# Ranking minibinder variants against a RelE/ParE family toxin

The surface this binder covers is mostly helical, with a mix of nonpolar and charged side chains, and extends to a nearby strand and loop. It belongs to a bacterial RelE/ParE family toxin from a type II toxin-antitoxin system. The binder is a 66-residue minibinder that meets it with helices 1 and 3.

Target sequence: MNYTIEYYSEEVRLEVDQLPMGMRVRYQHLVERMEIYGSNLGEPHTSPFGDGLFELRIKGSDGIARVFYCTLTGKRIVMLHSFIKKTQKTPSAERKKAETRMKEVKHGW

Starting binder sequence: HNLYSINASREEFRRQAKKLAEKRRDLLMKEAPKLWKEVAAEYERKKGDPALGYIFLEDIYMKYKQ

The predicted pose of the binder on its target:
Amino acid sequence: MNYTIEYYSEEVRLEVDQLPMGMRVRYQHLVERMEIYGSNLGEPHTSPFGDGLFELRIKGSDGIARVFYCTLTGKRIVMLHSFIKKTQKTPSAERKKAETRMKEVKHGW
Amino acid sequence: HNLYSINASREEFRRQAKKLAEKRRDLLMKEAPKLWKEVAAEYERKKGDPALGYIFLEDIYMKYKQ
Repeated sequence: MNYTIEYYSEEVRLEVDQLPMGMRVRYQHLVERMEIYGSNLGEPHTSPFGDGLFELRIKGSDGIARVFYCTLTGKRIVMLHSFIKKTQKTPSAERKKAETRMKEVKHGW
Repeated sequence: HNLYSINASREEFRRQAKKLAEKRRDLLMKEAPKLWKEVAAEYERKKGDPALGYIFLEDIYMKYKQ
């Protein structure tokens, strides 16, 4: 049975849909692999952060995007927050937003 | 908060991936023909999956432009 990809909100879905087309192709390819293999595709594509929080890494000619997501029971994967990386470090605000949303989703949000 | 599930057209994304891959192929053939000769066989093996074909050529092109 395949894993299911869900989105925290319409806003998160739109953030991903509005990525440059090259990044969207990479995103879609990785998401389709996650549907088959699960949340951890391994480096360099995914990085675990602990507690079921993961980061999807999308690097292309148009730039770098990051998508935070988490796992839920029942083979469910929830996209929590995406952003275009403007610096080499992930800003703490972006990670904190994803962590807050993960807690909401895991506690029956 | 509601969880949302999106059903994007996978056929459309594959069609766009093929278009992008062919654009990259043509660019490599024109701008870096020796590099294209080195990678063409591997691209032919990957192009059955348009996303893999595009990703392969884009990764090659990004290294070339560095």

All structures and outcomes here come from computation, and none was measured in an experiment. Each variant is made from and compared with the reference, the best design so far, which is initially the starting binder. Target residues are always marked as such; all others are the binder's.

## R14K

Q: What happens when lysine replaces arginine at position 14 in helix 1?

A: The variant ranks about level with the reference, so R14 stays. Arginine forms a salt bridge with target E32, whereas lysine finds no lasting partner, suggesting that this bridge adds little.

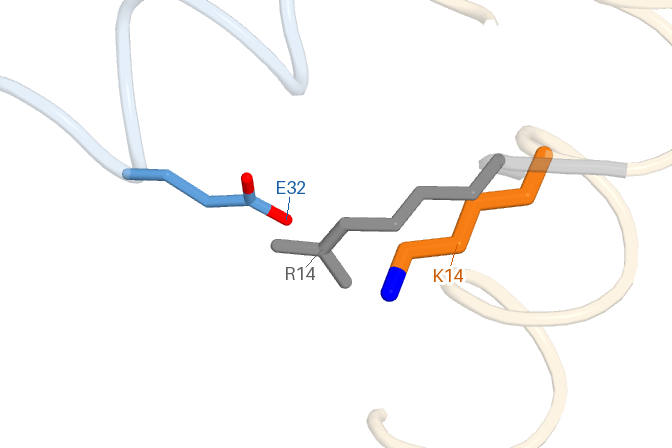
R14K beside target E32, with the old side chain gray, the new one orange and the target blue. Only one of the repeated predictions is pictured each time, with dashes for its possible hydrogen bonds; only those that persist from model to model count as bonds in the text.

## R10H

Q: How does histidine fare at position 10, one turn earlier?

A: The edit is predicted to be harmless, but brings no gain and is not kept. R10 rests against target E32 and pairs with target E35. The shorter, mostly neutral histidine only grazes target E32, so this charge pair also seems dispensable.

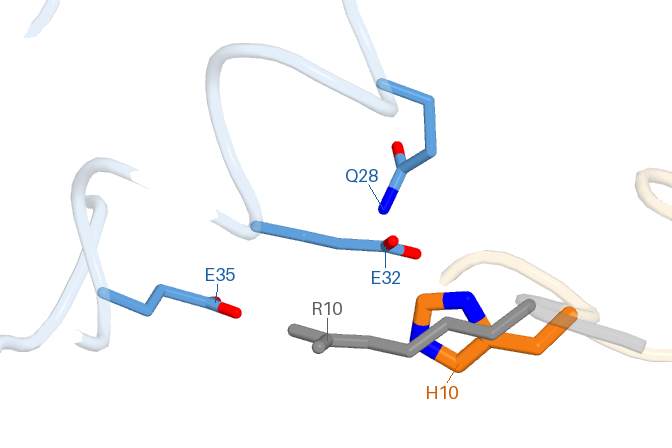
R10H with target Q28, E32 and E35.

## E58D

Q: What follows from shortening the acidic side chain at position 58 in helix 3?

A: Predicted affinity is far higher, and this variant becomes the reference. Like glutamate, aspartate forms a salt bridge with target R26 and hydrogen bonds to the backbone and side chain of target S61. Its packing moves from target G60 and S61 to target R26, and the binder shifts. The shorter acid may allow a snugger fit around the same polar links.

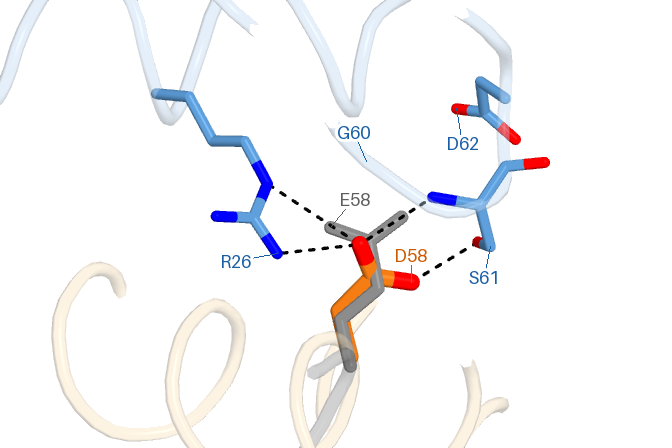
E58D with target R26, G60, S61 and D62.

## Y54Q

Q: How does glutamine compare with tyrosine at position 54 in helix 3?

A: It ranks far lower, and Y54 stays. Tyrosine covers target G22 and V25, while glutamine reaches only the valine. A broad ring probably suits the flat patch that a glycine leaves on a helix.

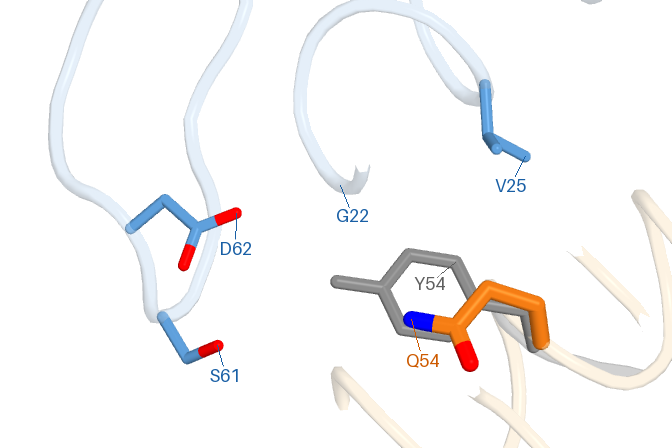
Y54Q with target G22, V25, S61 and D62.

## M62E

Q: What does a negative charge do at position 62, late in helix 3?

A: It is predicted to diminish binding and is dropped. Methionine lies against target K59, G60 and S61; glutamate keeps only the last two and forms no salt bridge with the lysine. Partly burying an unpaired charge may be the cost.

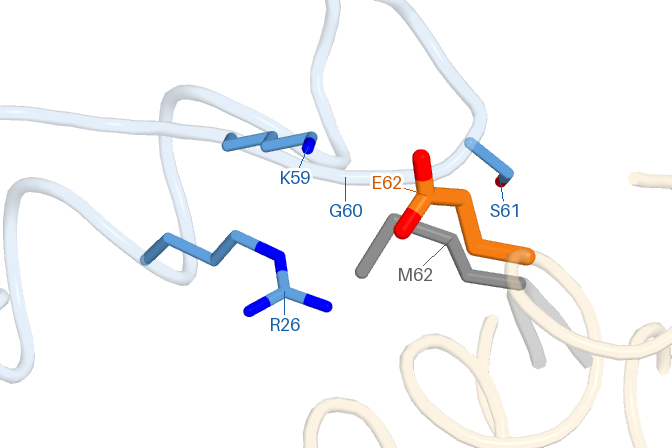
M62E with target R26, K59, G60 and S61.

## D58L

Q: What if leucine, branched like aspartate but nonpolar, takes position 58?

A: The variant ranks far lower, so D58 remains. No reliable binding arrangement emerges, leaving the new contacts unknown. Leucine's side chain cannot supply aspartate's salt bridge to target R26 or hydrogen bonds to target S61, a likely cause.

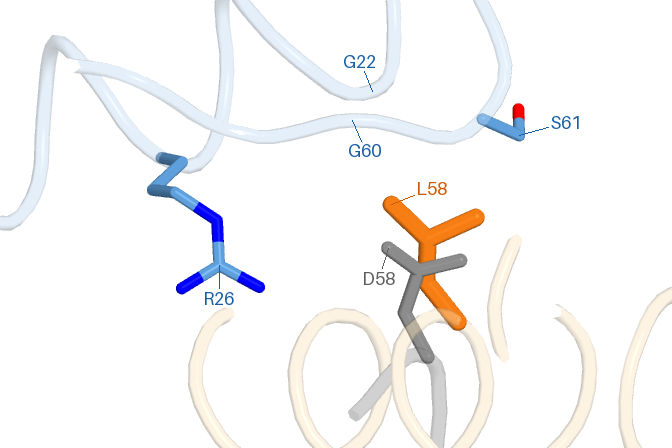
D58L with target G22, R26, G60 and S61.

## L20N

Q: How does the design respond to asparagine at position 20 in helix 1?

A: Predicted affinity is much lower, and the edit is set aside. L20 sits against target M21, whereas the variant cannot be placed on the target with confidence. A polar amide is presumably a poor partner for that greasy methionine.

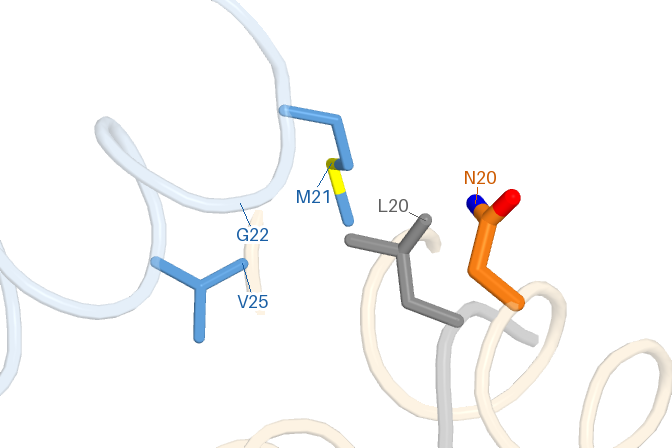
L20N with target M21, G22 and V25.

## I55Q

Q: What comes of exchanging isoleucine for glutamine at position 55 in helix 3?

A: The exchange is predicted to be very harmful, so I55 stays. Isoleucine nestles against target R26 and H29, which glutamine only brushes. A51 gains contact with target H29, while R10 loses the salt bridge it makes with target E32 in the reference. Looser packing at position 55 is the likelier cause.

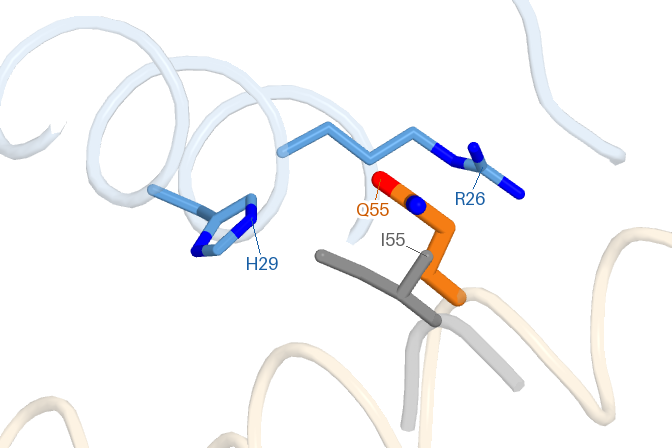
I55Q with target R26 and H29.

## A17L

Q: What is the effect of enlarging alanine to leucine at position 17 in helix 1?

A: The variant ranks far lower and is discarded. Alanine touches target V25, and leucine adds target M21. However, F13 leaves target R24 and Q28 and meets target M21, I55 picks up target V25, and R10 loses its bridge to target E32. The added bulk appears to disturb its neighbours' fit.

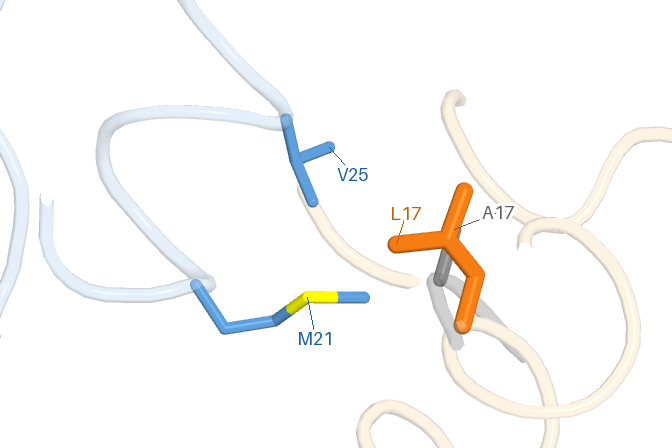
A17L with target M21 and V25.

## D58G

Q: What happens with glycine, which has no side chain, at position 58?

A: This is predicted to diminish binding sharply, and D58 is retained. The variant's placement is too uncertain to read contacts from. Glycine lacks the carboxylate that engages target R26 and S61, and may also loosen helix 3.

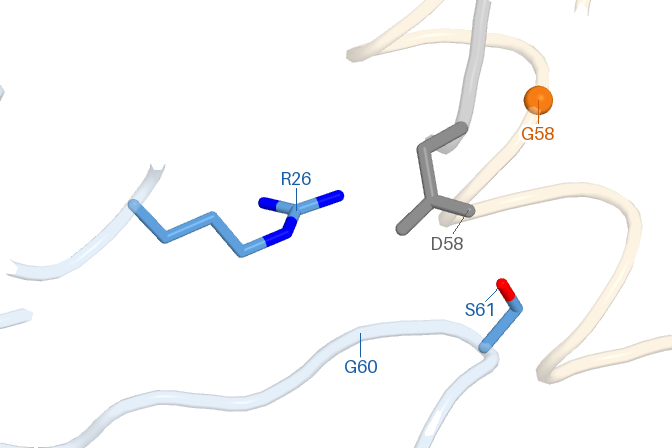
D58G, laid onto the reference's pose, with target R26, G60 and S61.

## R24Q

Q: Where does the design rank with neutral glutamine at position 24 in helix 1?

A: It ranks about the same, leaving the reference unchanged. The binder's R24 donates a hydrogen bond to target S61, which glutamine hardly reaches. That bond seems to be a minor one.

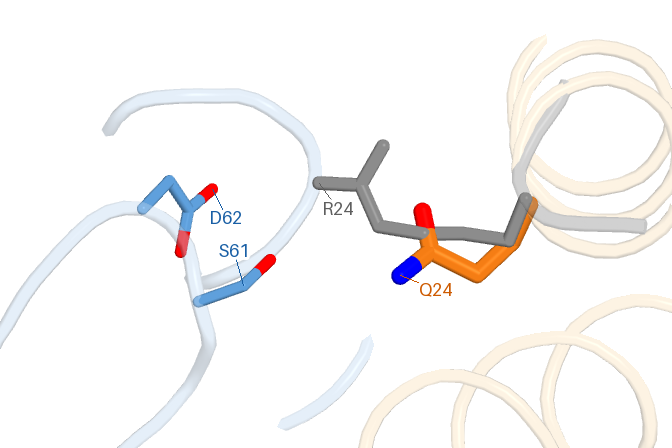
R24Q with target S61 and D62.

## R10K

Q: How does lysine, which preserves the positive charge, do at position 10?

A: Predicted affinity is essentially unchanged, and R10 stays. Its salt bridge to target E32 disappears, and lysine makes no persistent contact. Together with R10H, this suggests a tolerant position.

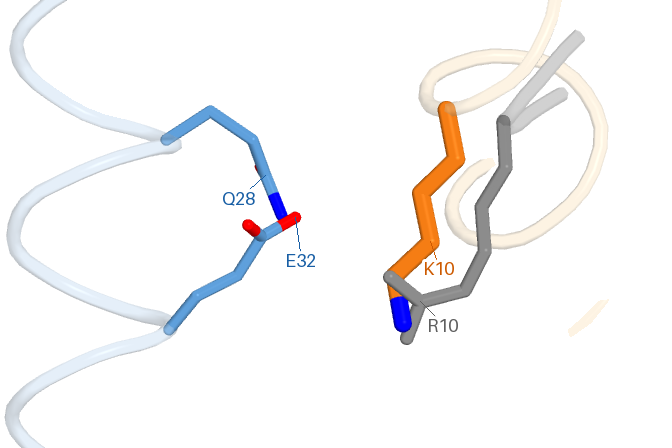
R10K with target Q28 and E32.

## D59L

Q: What follows when leucine replaces aspartate at position 59 in helix 3?

A: The edit is predicted to be strongly harmful and is not kept. The salt bridge from D59 to target R26 gives way to a glancing touch, and D58 also stops packing against that arginine. Target R26 appears to favor two acidic partners.

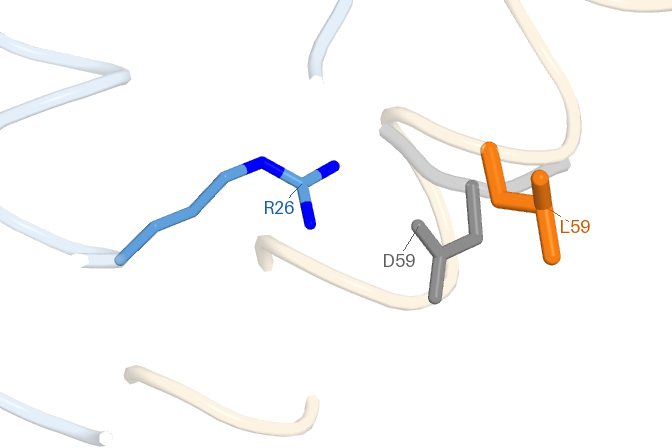
D59L with target R26.

## Q16L

Q: What does a nonpolar leucine do at position 16 in helix 1?

A: It is predicted to be harmless, with no advantage, so Q16 remains. Both side chains lean on target M21, although F13 loses contact with target V25 in the variant. Either chemistry seems adequate here.

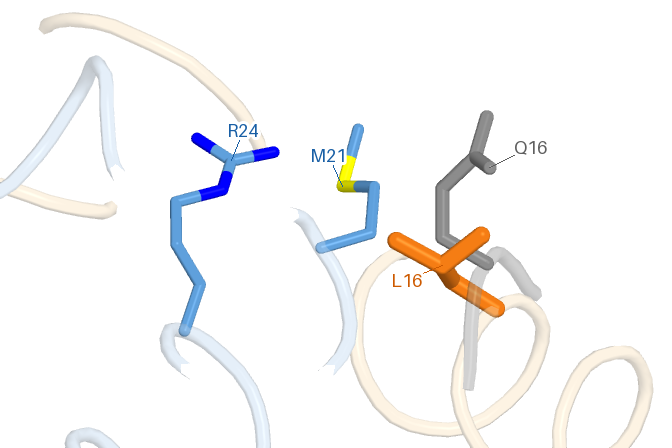
Q16L with target M21 and R24.

## I55W

Q: How does the large aromatic side chain of tryptophan fare at position 55?

A: It ranks far lower, and isoleucine is retained. Tryptophan still meets target R26 and H29 and adds target L30 and H45. The binder shifts, with N2 and Y4 forming backbone hydrogen bonds to target S9 and Y7 respectively, while D58 loses its packing against target R26. The ring may force a poorer overall fit despite the added contacts.

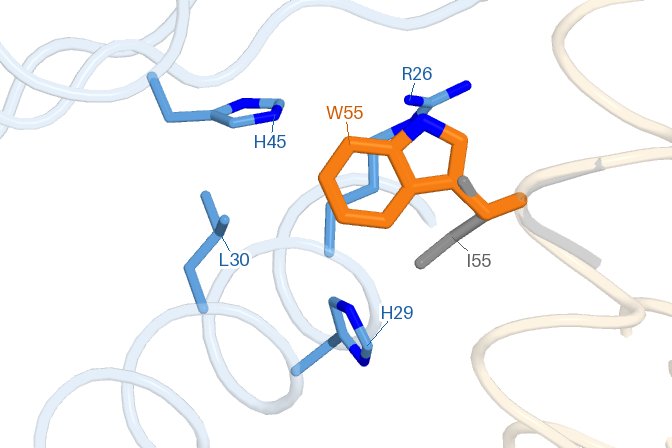
I55W with target R26, H29, L30 and H45.

## F13I

Q: What results from replacing phenylalanine with isoleucine at position 13 in helix 1?

A: The edit is predicted to boost binding, and it joins E58D in the reference. Isoleucine keeps the ring's contacts with target R24, V25 and Q28 and adds target M21, while R10 now rests on target Q28. A compact, branched side chain may fit this helical face more closely.

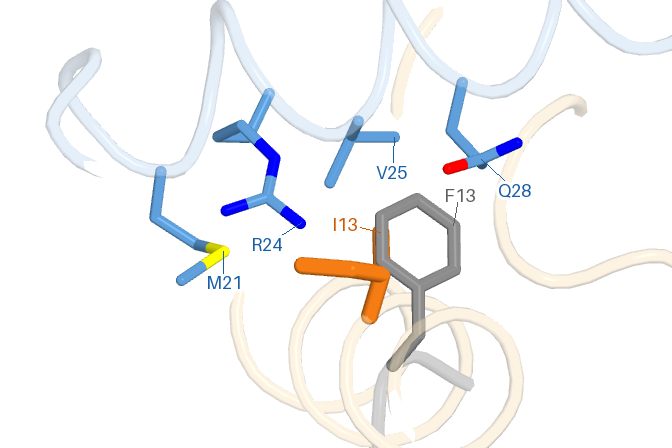
F13I with target M21, R24, V25 and Q28.

## D58A

Q: What does small, helix-favoring alanine do at position 58?

A: Predicted affinity is far lower, so D58 stays. Alanine scarcely touches target R26, losing the salt bridge and the hydrogen bonds to target S61. The binder moves, and its R24 also lets go of target S61. As alanine suits helices, the missing carboxylate is the likely problem, shared with leucine and glycine.

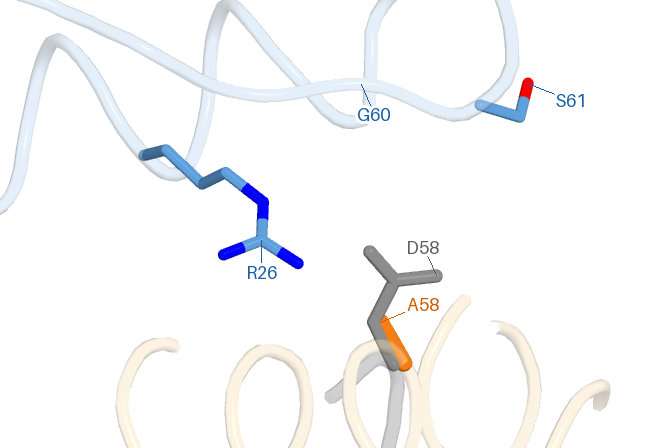
D58A with target R26, G60 and S61.

## M62L

Q: How does leucine compare with methionine at position 62?

A: The two rank about equally, and M62 is kept. In the reference, methionine contacts target G60 and S61; leucine contacts only the glycine. Set beside M62E, this suggests that nonpolar character matters more here than the exact contacts.

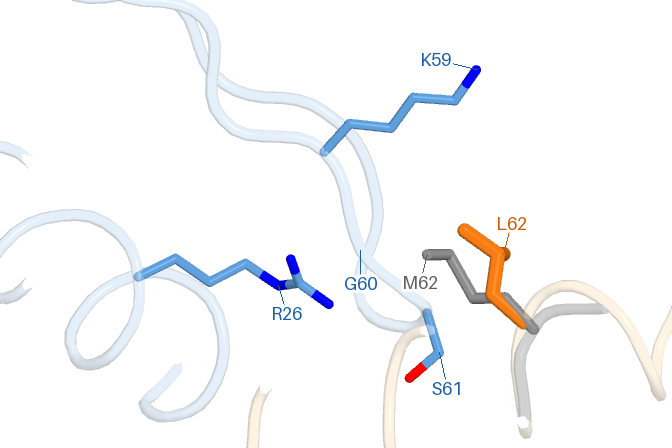
M62L with target R26, K59, G60 and S61.

## F13I/E58D

The best design overall is F13I/E58D. It ranks far higher than the start, and its interface is predicted with confidence.

Final binder sequence: HNLYSINASREEIRRQAKKLAEKRRDLLMKEAPKLWKEVAAEYERKKGDPALGYIFLDDIYMKYKQ

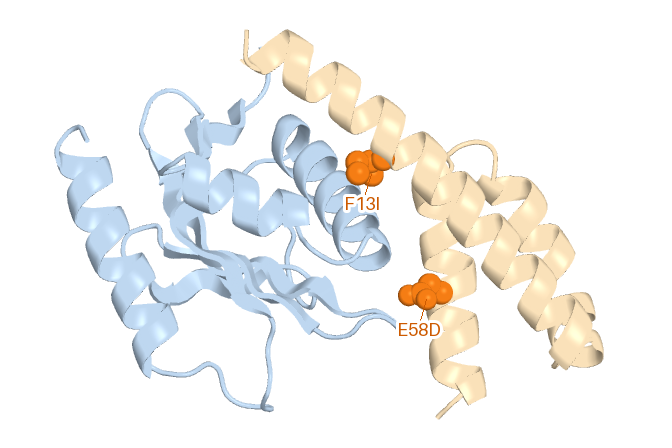
The whole complex, with the target pale blue, the binder pale orange and the F13I/E58D side chains as orange spheres.

## What this target wants from a binder

The predictions favor an acidic anchor on helix 3, with D58 and D59 both pairing with target R26 and D58 also hydrogen bonding to target S61. At position 58, aspartate ranks far above glutamate, leucine, glycine and alanine.

Around that anchor they favor closely fitted hydrophobic packing: Y54 over target G22 and V25, I55 against target R26 and H29, L20 on target M21, a small A17 at target V25, and a compact I13 among target M21, R24, V25 and Q28. Position 62 accepts methionine or leucine. The single edits tried at binder positions 10, 14, 16 and 24 make little difference, even when a salt bridge or hydrogen bond is lost.

The predictions disfavor removing either anchoring acid, putting polar amides at positions 20, 54 or 55, placing a negative charge at 62, and adding bulk at 17 or 55, where extra contacts come with a much lower rank.